# Side-chain replacements in a minibinder against a MalT-like TPR protein

The target is a MalT-like TPR region domain-containing protein from Bradyrhizobium canariense, possibly a single domain of it.

Target sequence: MEQARLAIAASSEIRDRWCLPRIHTICGRILQSLGEIDAAEANLRMAVDIAAAQSAKGAQLQAASSLGRLWLGQGKPQQAREMLAPVYCWFTEGFETRDLKMAKVLLDELSA

Starting design: SRKDAARKLYAKLEKKYGALDKKLNESEAELDKVGEHSEAAKKLDYKEDDIEYAMFYIYKQAQKVYKILQ

Predicted complex (target, then binder):
């Protein structure tokens, strides 16, 4: 998946200026709201993978938080926690930002 | 030509997407400065939702246009 995604991005003009982790996170959230759950998950997994490959930790946190909330809604809190916790724990600063505050709220929910 | 029109539309969509991405970054930065449950935070959340829907629509249009260019 990740290598195929990166090869497509390298060969596709559409992906050079579109901030791929962000748009896939947005697509995932919108598709989820439309009830397209499989497509939503696919977009969010791509966003996490692309952000990780780019070392874009902020985008990775946003994508992982969205994916974690999707999995929580599917009754998969352990899977969500195992995915989100390492991403959250990478940070050593910025805990006043909404993204990190919301990720912490989600992690607490995933542990309840 | 059809490809010429598609190239012009793709460039327009890319520019519009980039402008919205910039506004989203600015909104997220402003959101970090306000109280989480304030009226200002609620307004920023609505603004961000509107921007994200616009970006999604533009991206879907760009995907369609890109197929013409291939």
């Amino acid at each position: 998946m990740e290598q195929a995604r990166l090869a497509i991005a390298a060969s596709s003009e559409i992906r050079d200026r579109w901030c791929l982790p962000r748009i896939h996170t947005i697509c995932g959230r919108i598709l989820q709201s439309l009830g397209e759950i499989d497509a939503a998950e696919a977009n969010l997994r791509m966003a996490v993978d692309i952000a990780a490959a780019q070392s874009a930790k902020g985008a990775q946190l946003q994508a992982a938080s969205s994916l974690g909330r999707l999995w929580l809604g599917q009754g998969k809190p352990q899977q969500a926690r195992e995915m989100l916790a390492p991403v959250y724990c990478w940070f050593t600063e910025g805990f006043e930002t909404r993204d990190l505050k919301m990720a912490k709220v989600l992690l607490d929910e995933l542990s309840a | 030509s059809r490809k010429d029109a598609a190239r012009k539309l793709y460039a327009k969509l890319e520019k519009k997407y980039g402008a919205l991405d910039k506004k989203l970054n600015e909104s997220e930065a402003e959101l970090d400065k306000v109280g989480e449950h304030s009226e200002a935070a609620k307004k920023l959340d609505y603004k961000e939702d509107d921007i994200e829907y616009a970006m999604f629509y533009i991206y879907k249009q760009a995907q369609k246009v890109y197929k013409i260019l291939q």

The 70-residue binder meets the target with two helices. Helix 1 runs past target Arg17, Trp18 and Arg22, while helix 2 covers target Ile23, Ile26, Cys27 and Ile30 and reaches Arg29 and Arg98. All structures and binding changes here are computed, not measured in the laboratory. Each mutant is made from the running best and compared with it, and replacements always refer to the binder.

1. Asn25 to Asp and Leu69 to Ile give a higher predicted affinity, and this mutant becomes the running best. In helix 1, Asn25 hydrogen-bonds to target Arg22, whereas the similarly sized Asp forms a salt bridge with it. Position 69, in helix 2, has no lasting target contact in either form. The new charge pair is the likelier cause, though it is not tested alone.

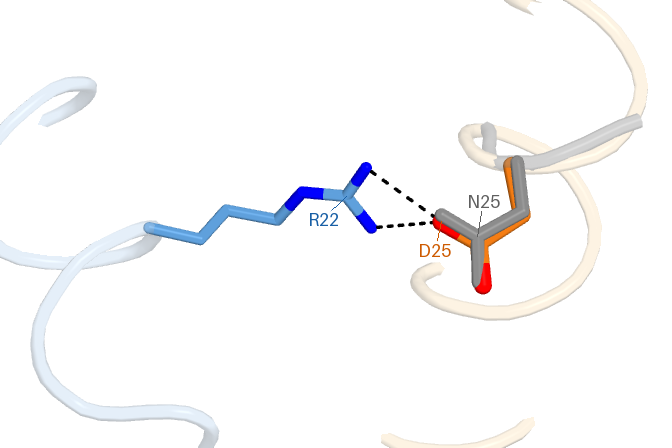
Asn25 to Asp beside target Arg22, with the old side chain gray, the new one orange and target residues blue. Each close-up shows one of several predicted models, with close polar atoms joined by dashes; the text counts only contacts that most of the models share.

2. With Glu52 to Gln and Phe56 to Trp, predicted affinity is much lower, and neither is kept. Both lie in helix 2. Gln52 still rests against target Ile26 but, being neutral, loses the salt bridge to target Arg29. Trp56 covers target Cys27 and Ile30 as Phe does. The lost charge is the visible defect, although the larger ring may also cost something.

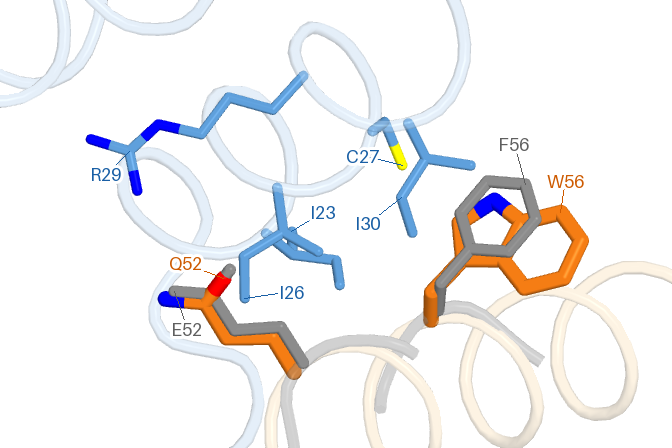
Phe56 to Trp and Glu52 to Gln among target Ile23, Ile26, Cys27, Arg29 and Ile30.

3. Tyr53 to Leu and Phe56 to Tyr leave predicted affinity essentially unchanged and are not adopted. Leu53 only grazes target Ile30, which Tyr53 lies against, while Tyr56 preserves the contacts with target Cys27 and Ile30. Unless the effects cancel, this part of helix 2 tolerates both a smaller residue at 53 and an added hydroxyl at 56.

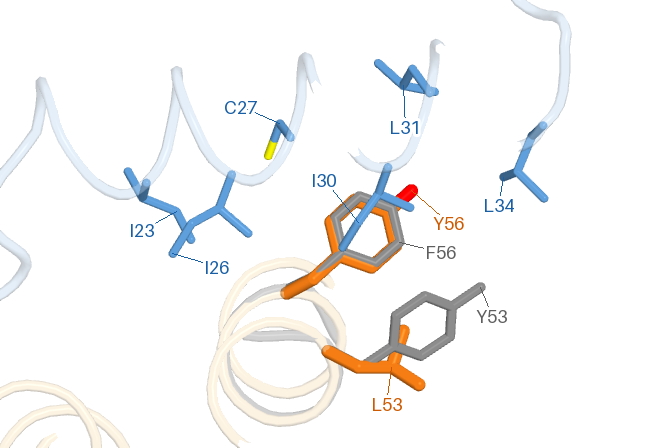
Phe56 to Tyr and Tyr53 to Leu near target Ile23, Ile26, Cys27 and Ile30.

4. Glu52 to His and Tyr59 to Asn are strongly disfavored by the calculation and are dropped. His52 keeps contact with target Ile26 but forfeits the Arg29 salt bridge. Further along helix 2, Tyr59 spans target Trp18 and Ile23, while the short, polar Asn reaches only Ile23. Binder Tyr17 also loses its hydrogen bond to the target Trp18 backbone. Both replacements plausibly contribute.

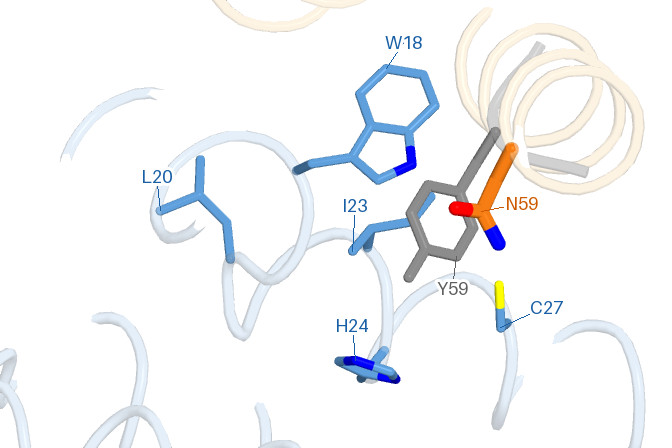
Tyr59 to Asn near target Trp18, Leu20 and Ile23.

5. Asp45 to Asn and Phe56 to Leu lower the predicted affinity, so the running best stands. In helix 2, Asn45 reduces a salt bridge with target Arg98 to a hydrogen bond, although binder Glu48 picks up a salt bridge there. Leu56 contacts target Ile23 instead of Cys27 and Ile30, and binder Met55 leaves target Ile26. The branched Leu may fit this nonpolar patch poorly.

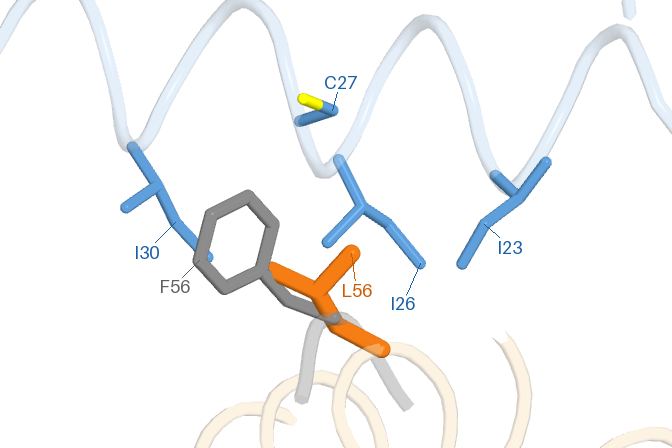
Phe56 to Leu among target Ile23, Ile26, Cys27 and Ile30.

6. The calculation disfavors Asp25 to Tyr with Leu31 to Glu, and both are discarded. Glu31, in helix 1, retains Leu's contact with target Arg98 and adds a salt bridge, and binder Glu48 gains one too. However, the bulky, uncharged Tyr25 gives up the salt bridge to target Arg22, and binder Asp21 loses its backbone hydrogen bond to that residue. The losses at Arg22 appear to outweigh the gains at Arg98.

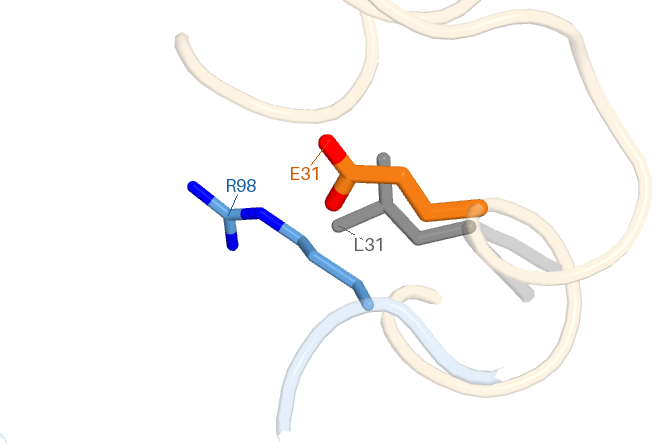
Leu31 to Glu beside target Arg98.

7. Asp21 to Asn and Tyr57 to Lys raise the predicted affinity and enter the running best. In helix 1, Asn21 keeps the backbone hydrogen bond with target Arg22 and trades a salt bridge for another hydrogen bond. Position 57, in helix 2, makes no persistent target contact before or after, and binder Tyr53 eases away from target Ile30. The contacts do not readily explain the gain. Possibly a neutral amide relieves charge crowding, since binder Asp25 and Glu28 already engage Arg22.

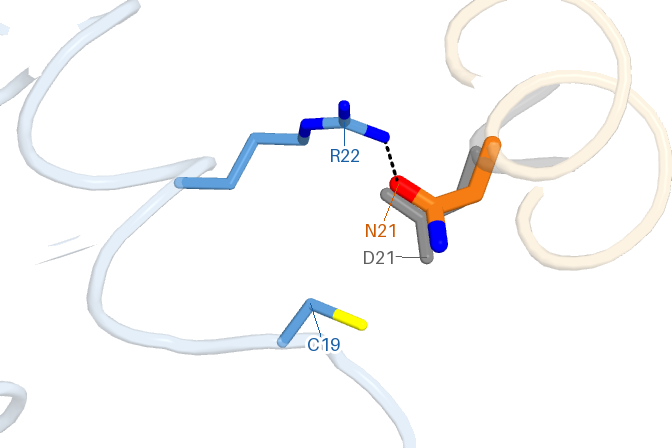
Asp21 to Asn near target Cys19 and Arg22.

8. Ser27 to Val and Phe56 to Met are favored by the calculation, and both are carried forward. Met56 covers target Cys27 and Ile30 just as Phe does, and its flexible, unbranched chain may adapt to them better. Position 27, in helix 1, stays out of regular contact with the target, so any benefit from Val would probably be indirect. Their contributions cannot be separated.

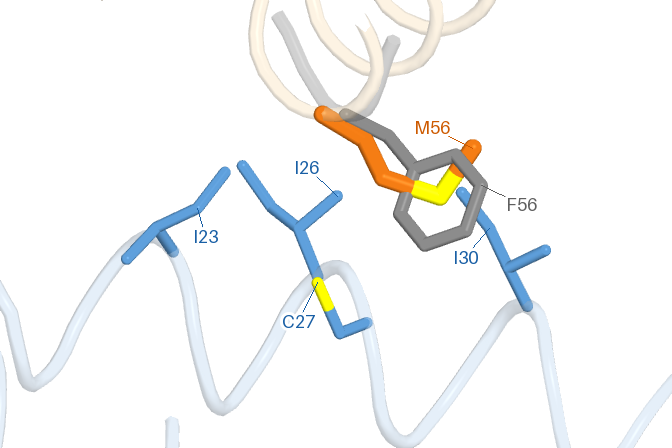
Phe56 to Met among target Ile23, Ile26, Cys27 and Ile30.

9. Predicted affinity falls sharply with Glu14 to Ile and Leu24 to Arg, and neither is retained. In helix 1 of the running best, Glu14 lies against target Arg17 and Trp18 and forms a salt bridge with Arg17, while Leu24 rests on target Arg22. The mutant cannot be placed reliably, so its contacts are unknown. Chemically, Ile cannot pair with Arg17, and Arg24 would bring positive charge close to Arg22.

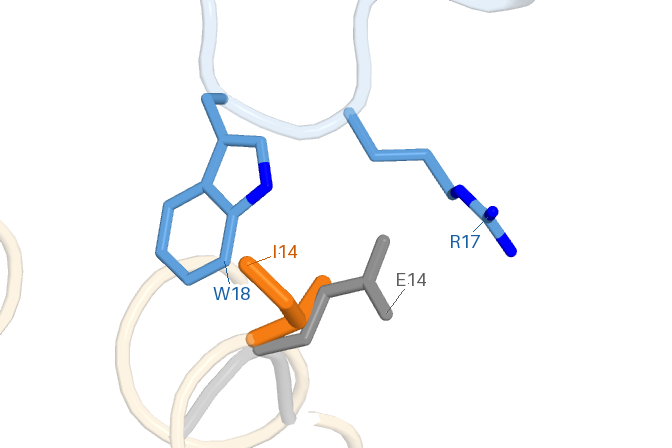
Glu14 to Ile near target Arg17 and Trp18, with the mutant superimposed on the earlier design's pose.

10. Glu28 to Tyr and Lys60 to Asn also give a far lower predicted affinity and are set aside. Glu28, in helix 1, forms a salt bridge with target Arg22 and a hydrogen bond with target Gln62. Tyr only brushes them. In helix 2, Asn60 loses merely a faint contact with target Cys27. Glu28 therefore seems valuable despite the like charge of target Asp99 nearby.

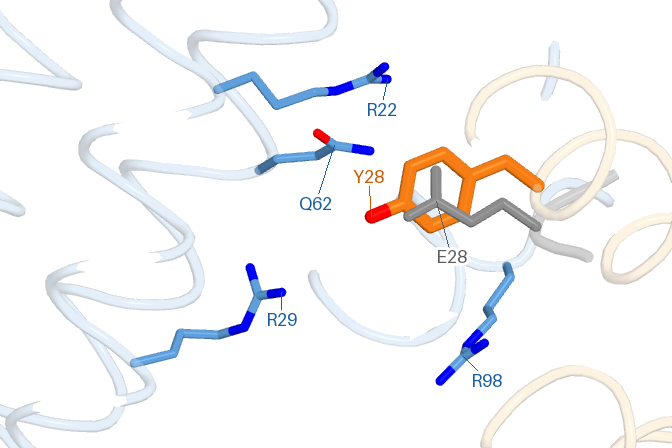
Glu28 to Tyr among target Arg22, Arg29, Gln62 and Arg98.

11. Asn21 to Asp with Tyr59 to Phe is disfavored by the calculation and goes no further. Asp21 restores the salt bridge to target Arg22, and Phe59 keeps the ring contacts with target Trp18, Leu20 and Ile23. No obvious lost contact explains the decline. It agrees with a preference for Asn at 21, but the missing Tyr hydroxyl could also matter.

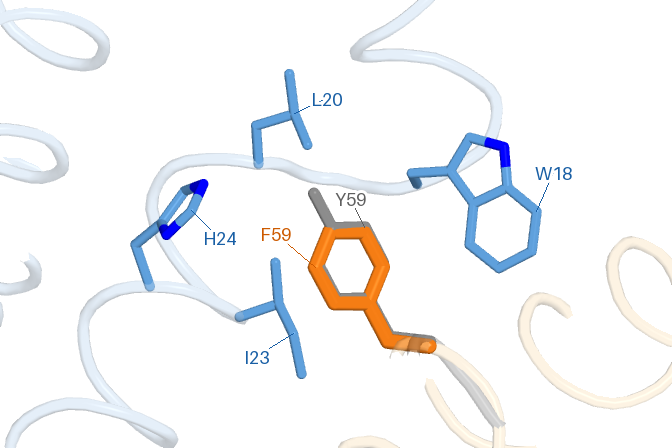
Tyr59 to Phe near target Trp18, Leu20 and Ile23.

12. Tyr17 to Glu and Glu28 to Phe are heavily disfavored by the calculation, leaving the running best in place. Tyr17, in helix 1, lies against target Trp18 and Ile23 and hydrogen-bonds to the Trp18 backbone. The mutant has no dependable modelled position. Presumably Glu is a poor substitute on this nonpolar surface, while Phe28 cannot supply the polar bonds to target Arg22 and Gln62.

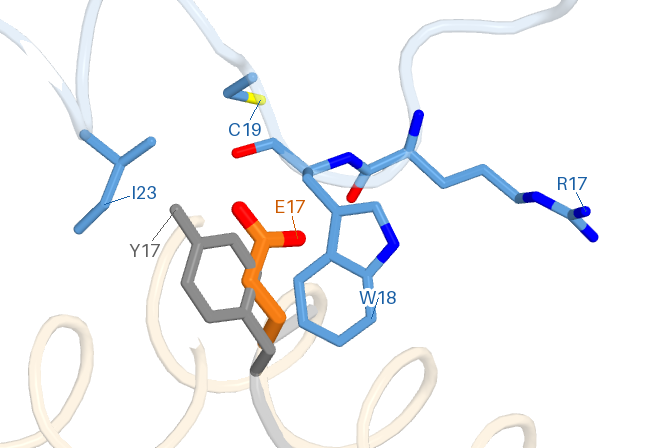
Tyr17 to Glu near target Arg17, Trp18 and Ile23, with the mutant superimposed on the earlier design's pose.

13. Asp45 to Glu and Tyr53 to Gln make little difference to predicted affinity and are not taken up. The longer Glu45 keeps the charge but no longer forms the salt bridge with target Arg98. Gln53, like Tyr53 in the running best, only skims target Ile30. Both that salt bridge and the ring at 53 appear dispensable here.

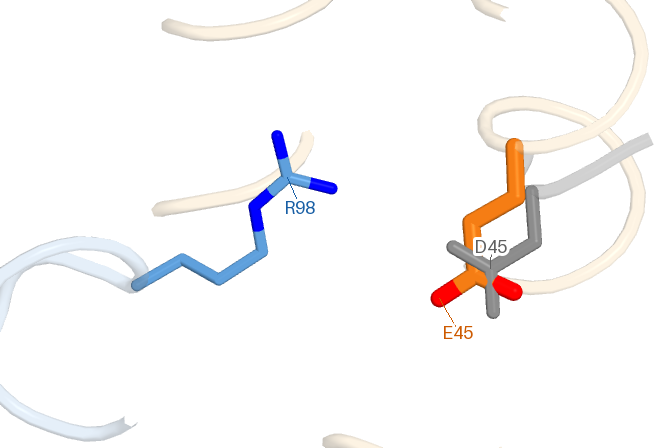
Asp45 to Glu beside target Arg98.

14. For Glu14 to Asp and Leu24 to Ile, predicted affinity is much lower, and both are left behind. Asp14 retains the contacts with target Arg17 and Trp18, salt bridge included, and Ile24 still meets target Arg22. Binder Glu48 loses its salt bridge to target Arg98, while binder Leu31 and Ile58 gain contacts with target Arg98 and Trp18, respectively. These shifts hardly explain so large a drop. The shorter Asp and β-branched Ile both suit helices less well and may disturb helix 1.

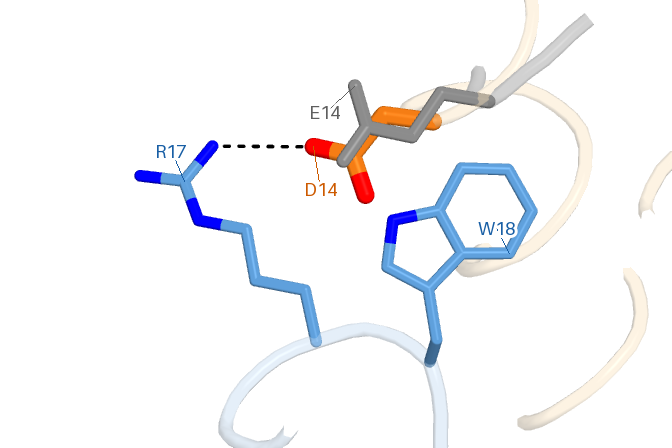
Glu14 to Asp beside target Arg17 and Trp18.

15. Asn21 to Asp and Glu28 to Asn yield a lower predicted affinity and are not kept. Asp21 again forms a salt bridge with target Arg22, but the shorter, neutral Asn28 abandons target Arg22 and Gln62 for a hydrogen bond to target Arg98. An acid at 21 apparently cannot stand in for the one at 28.

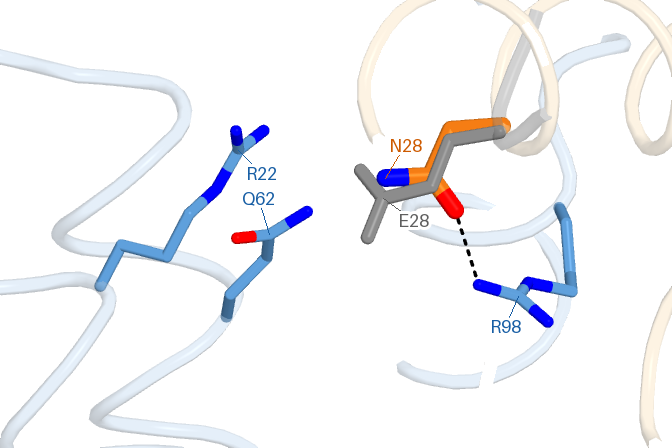
Glu28 to Asn among target Arg22, Gln62 and Arg98.

16. Glu14 to Ser and Asn21 to Gln are disfavored by the calculation, and the running best is unchanged. Ser14 still touches target Trp18 but offers target Arg17 a hydrogen bond in place of a salt bridge. The longer Gln21 loses the hydrogen bonds to target Arg22, and binder Glu28 loses its bond to target Gln62. Weaker polar anchoring along helix 1 is a reasonable explanation.

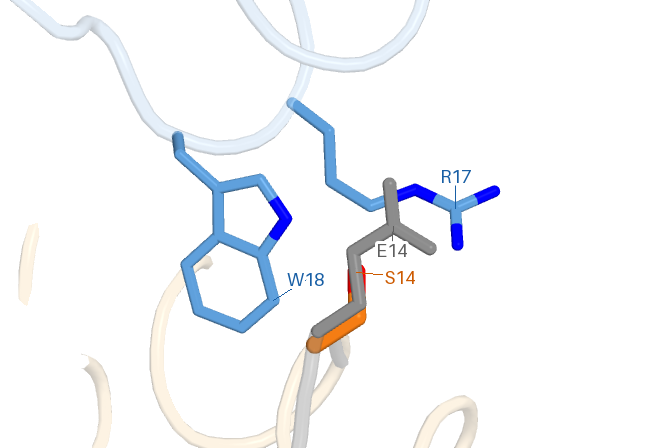
Glu14 to Ser beside target Arg17 and Trp18.

The best design overall is mutant 8, which carries Asn21, Asp25, Val27, Met56, Lys57 and Ile69. Its interface is modelled with confidence, and its predicted affinity is far higher than that of the starting design.

Final design: SRKDAARKLYAKLEKKYGALNKKLDEVEAELDKVGEHSEAAKKLDYKEDDIEYAMMKIYKQAQKVYKIIQ

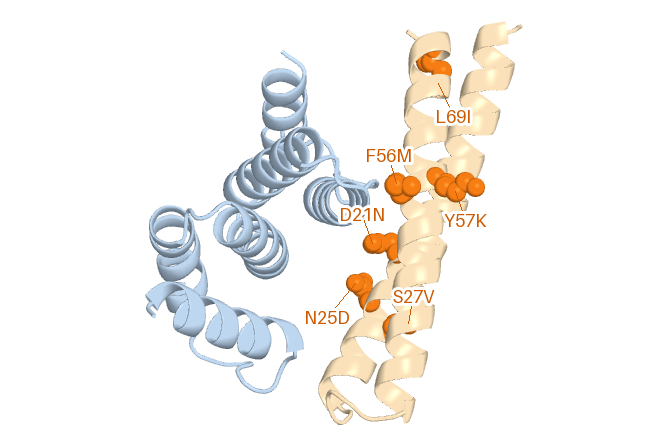
The final complex, with the target pale blue, the binder pale orange and side chains that differ from the start as orange spheres.

Because the replacements come in pairs, preferences at single positions remain inferences. The predictions favor a binder that meets the target's arginines with well-placed acids: Glu14 for Arg17, Asp25 and Glu28 for Arg22, and Glu52 for Arg29. Beside Arg22 they also favor a neutral Asn at binder position 21 and Leu at 24. Binder Asp45 and Glu48 pair with target Arg98, although position 45 tolerates Glu.

On the nonpolar surface, the predictions favor binder Tyr17 and Tyr59 against target Trp18 and Ile23, and Met56 over target Cys27 and Ile30. Phe or Tyr also serves at 56, and position 53 is permissive. They argue against removing the charge at binder positions 14, 25, 28 or 52, putting Glu at 17 or Asn at 59 in place of the rings, and assuming that conservative changes at 14 and 24 are harmless.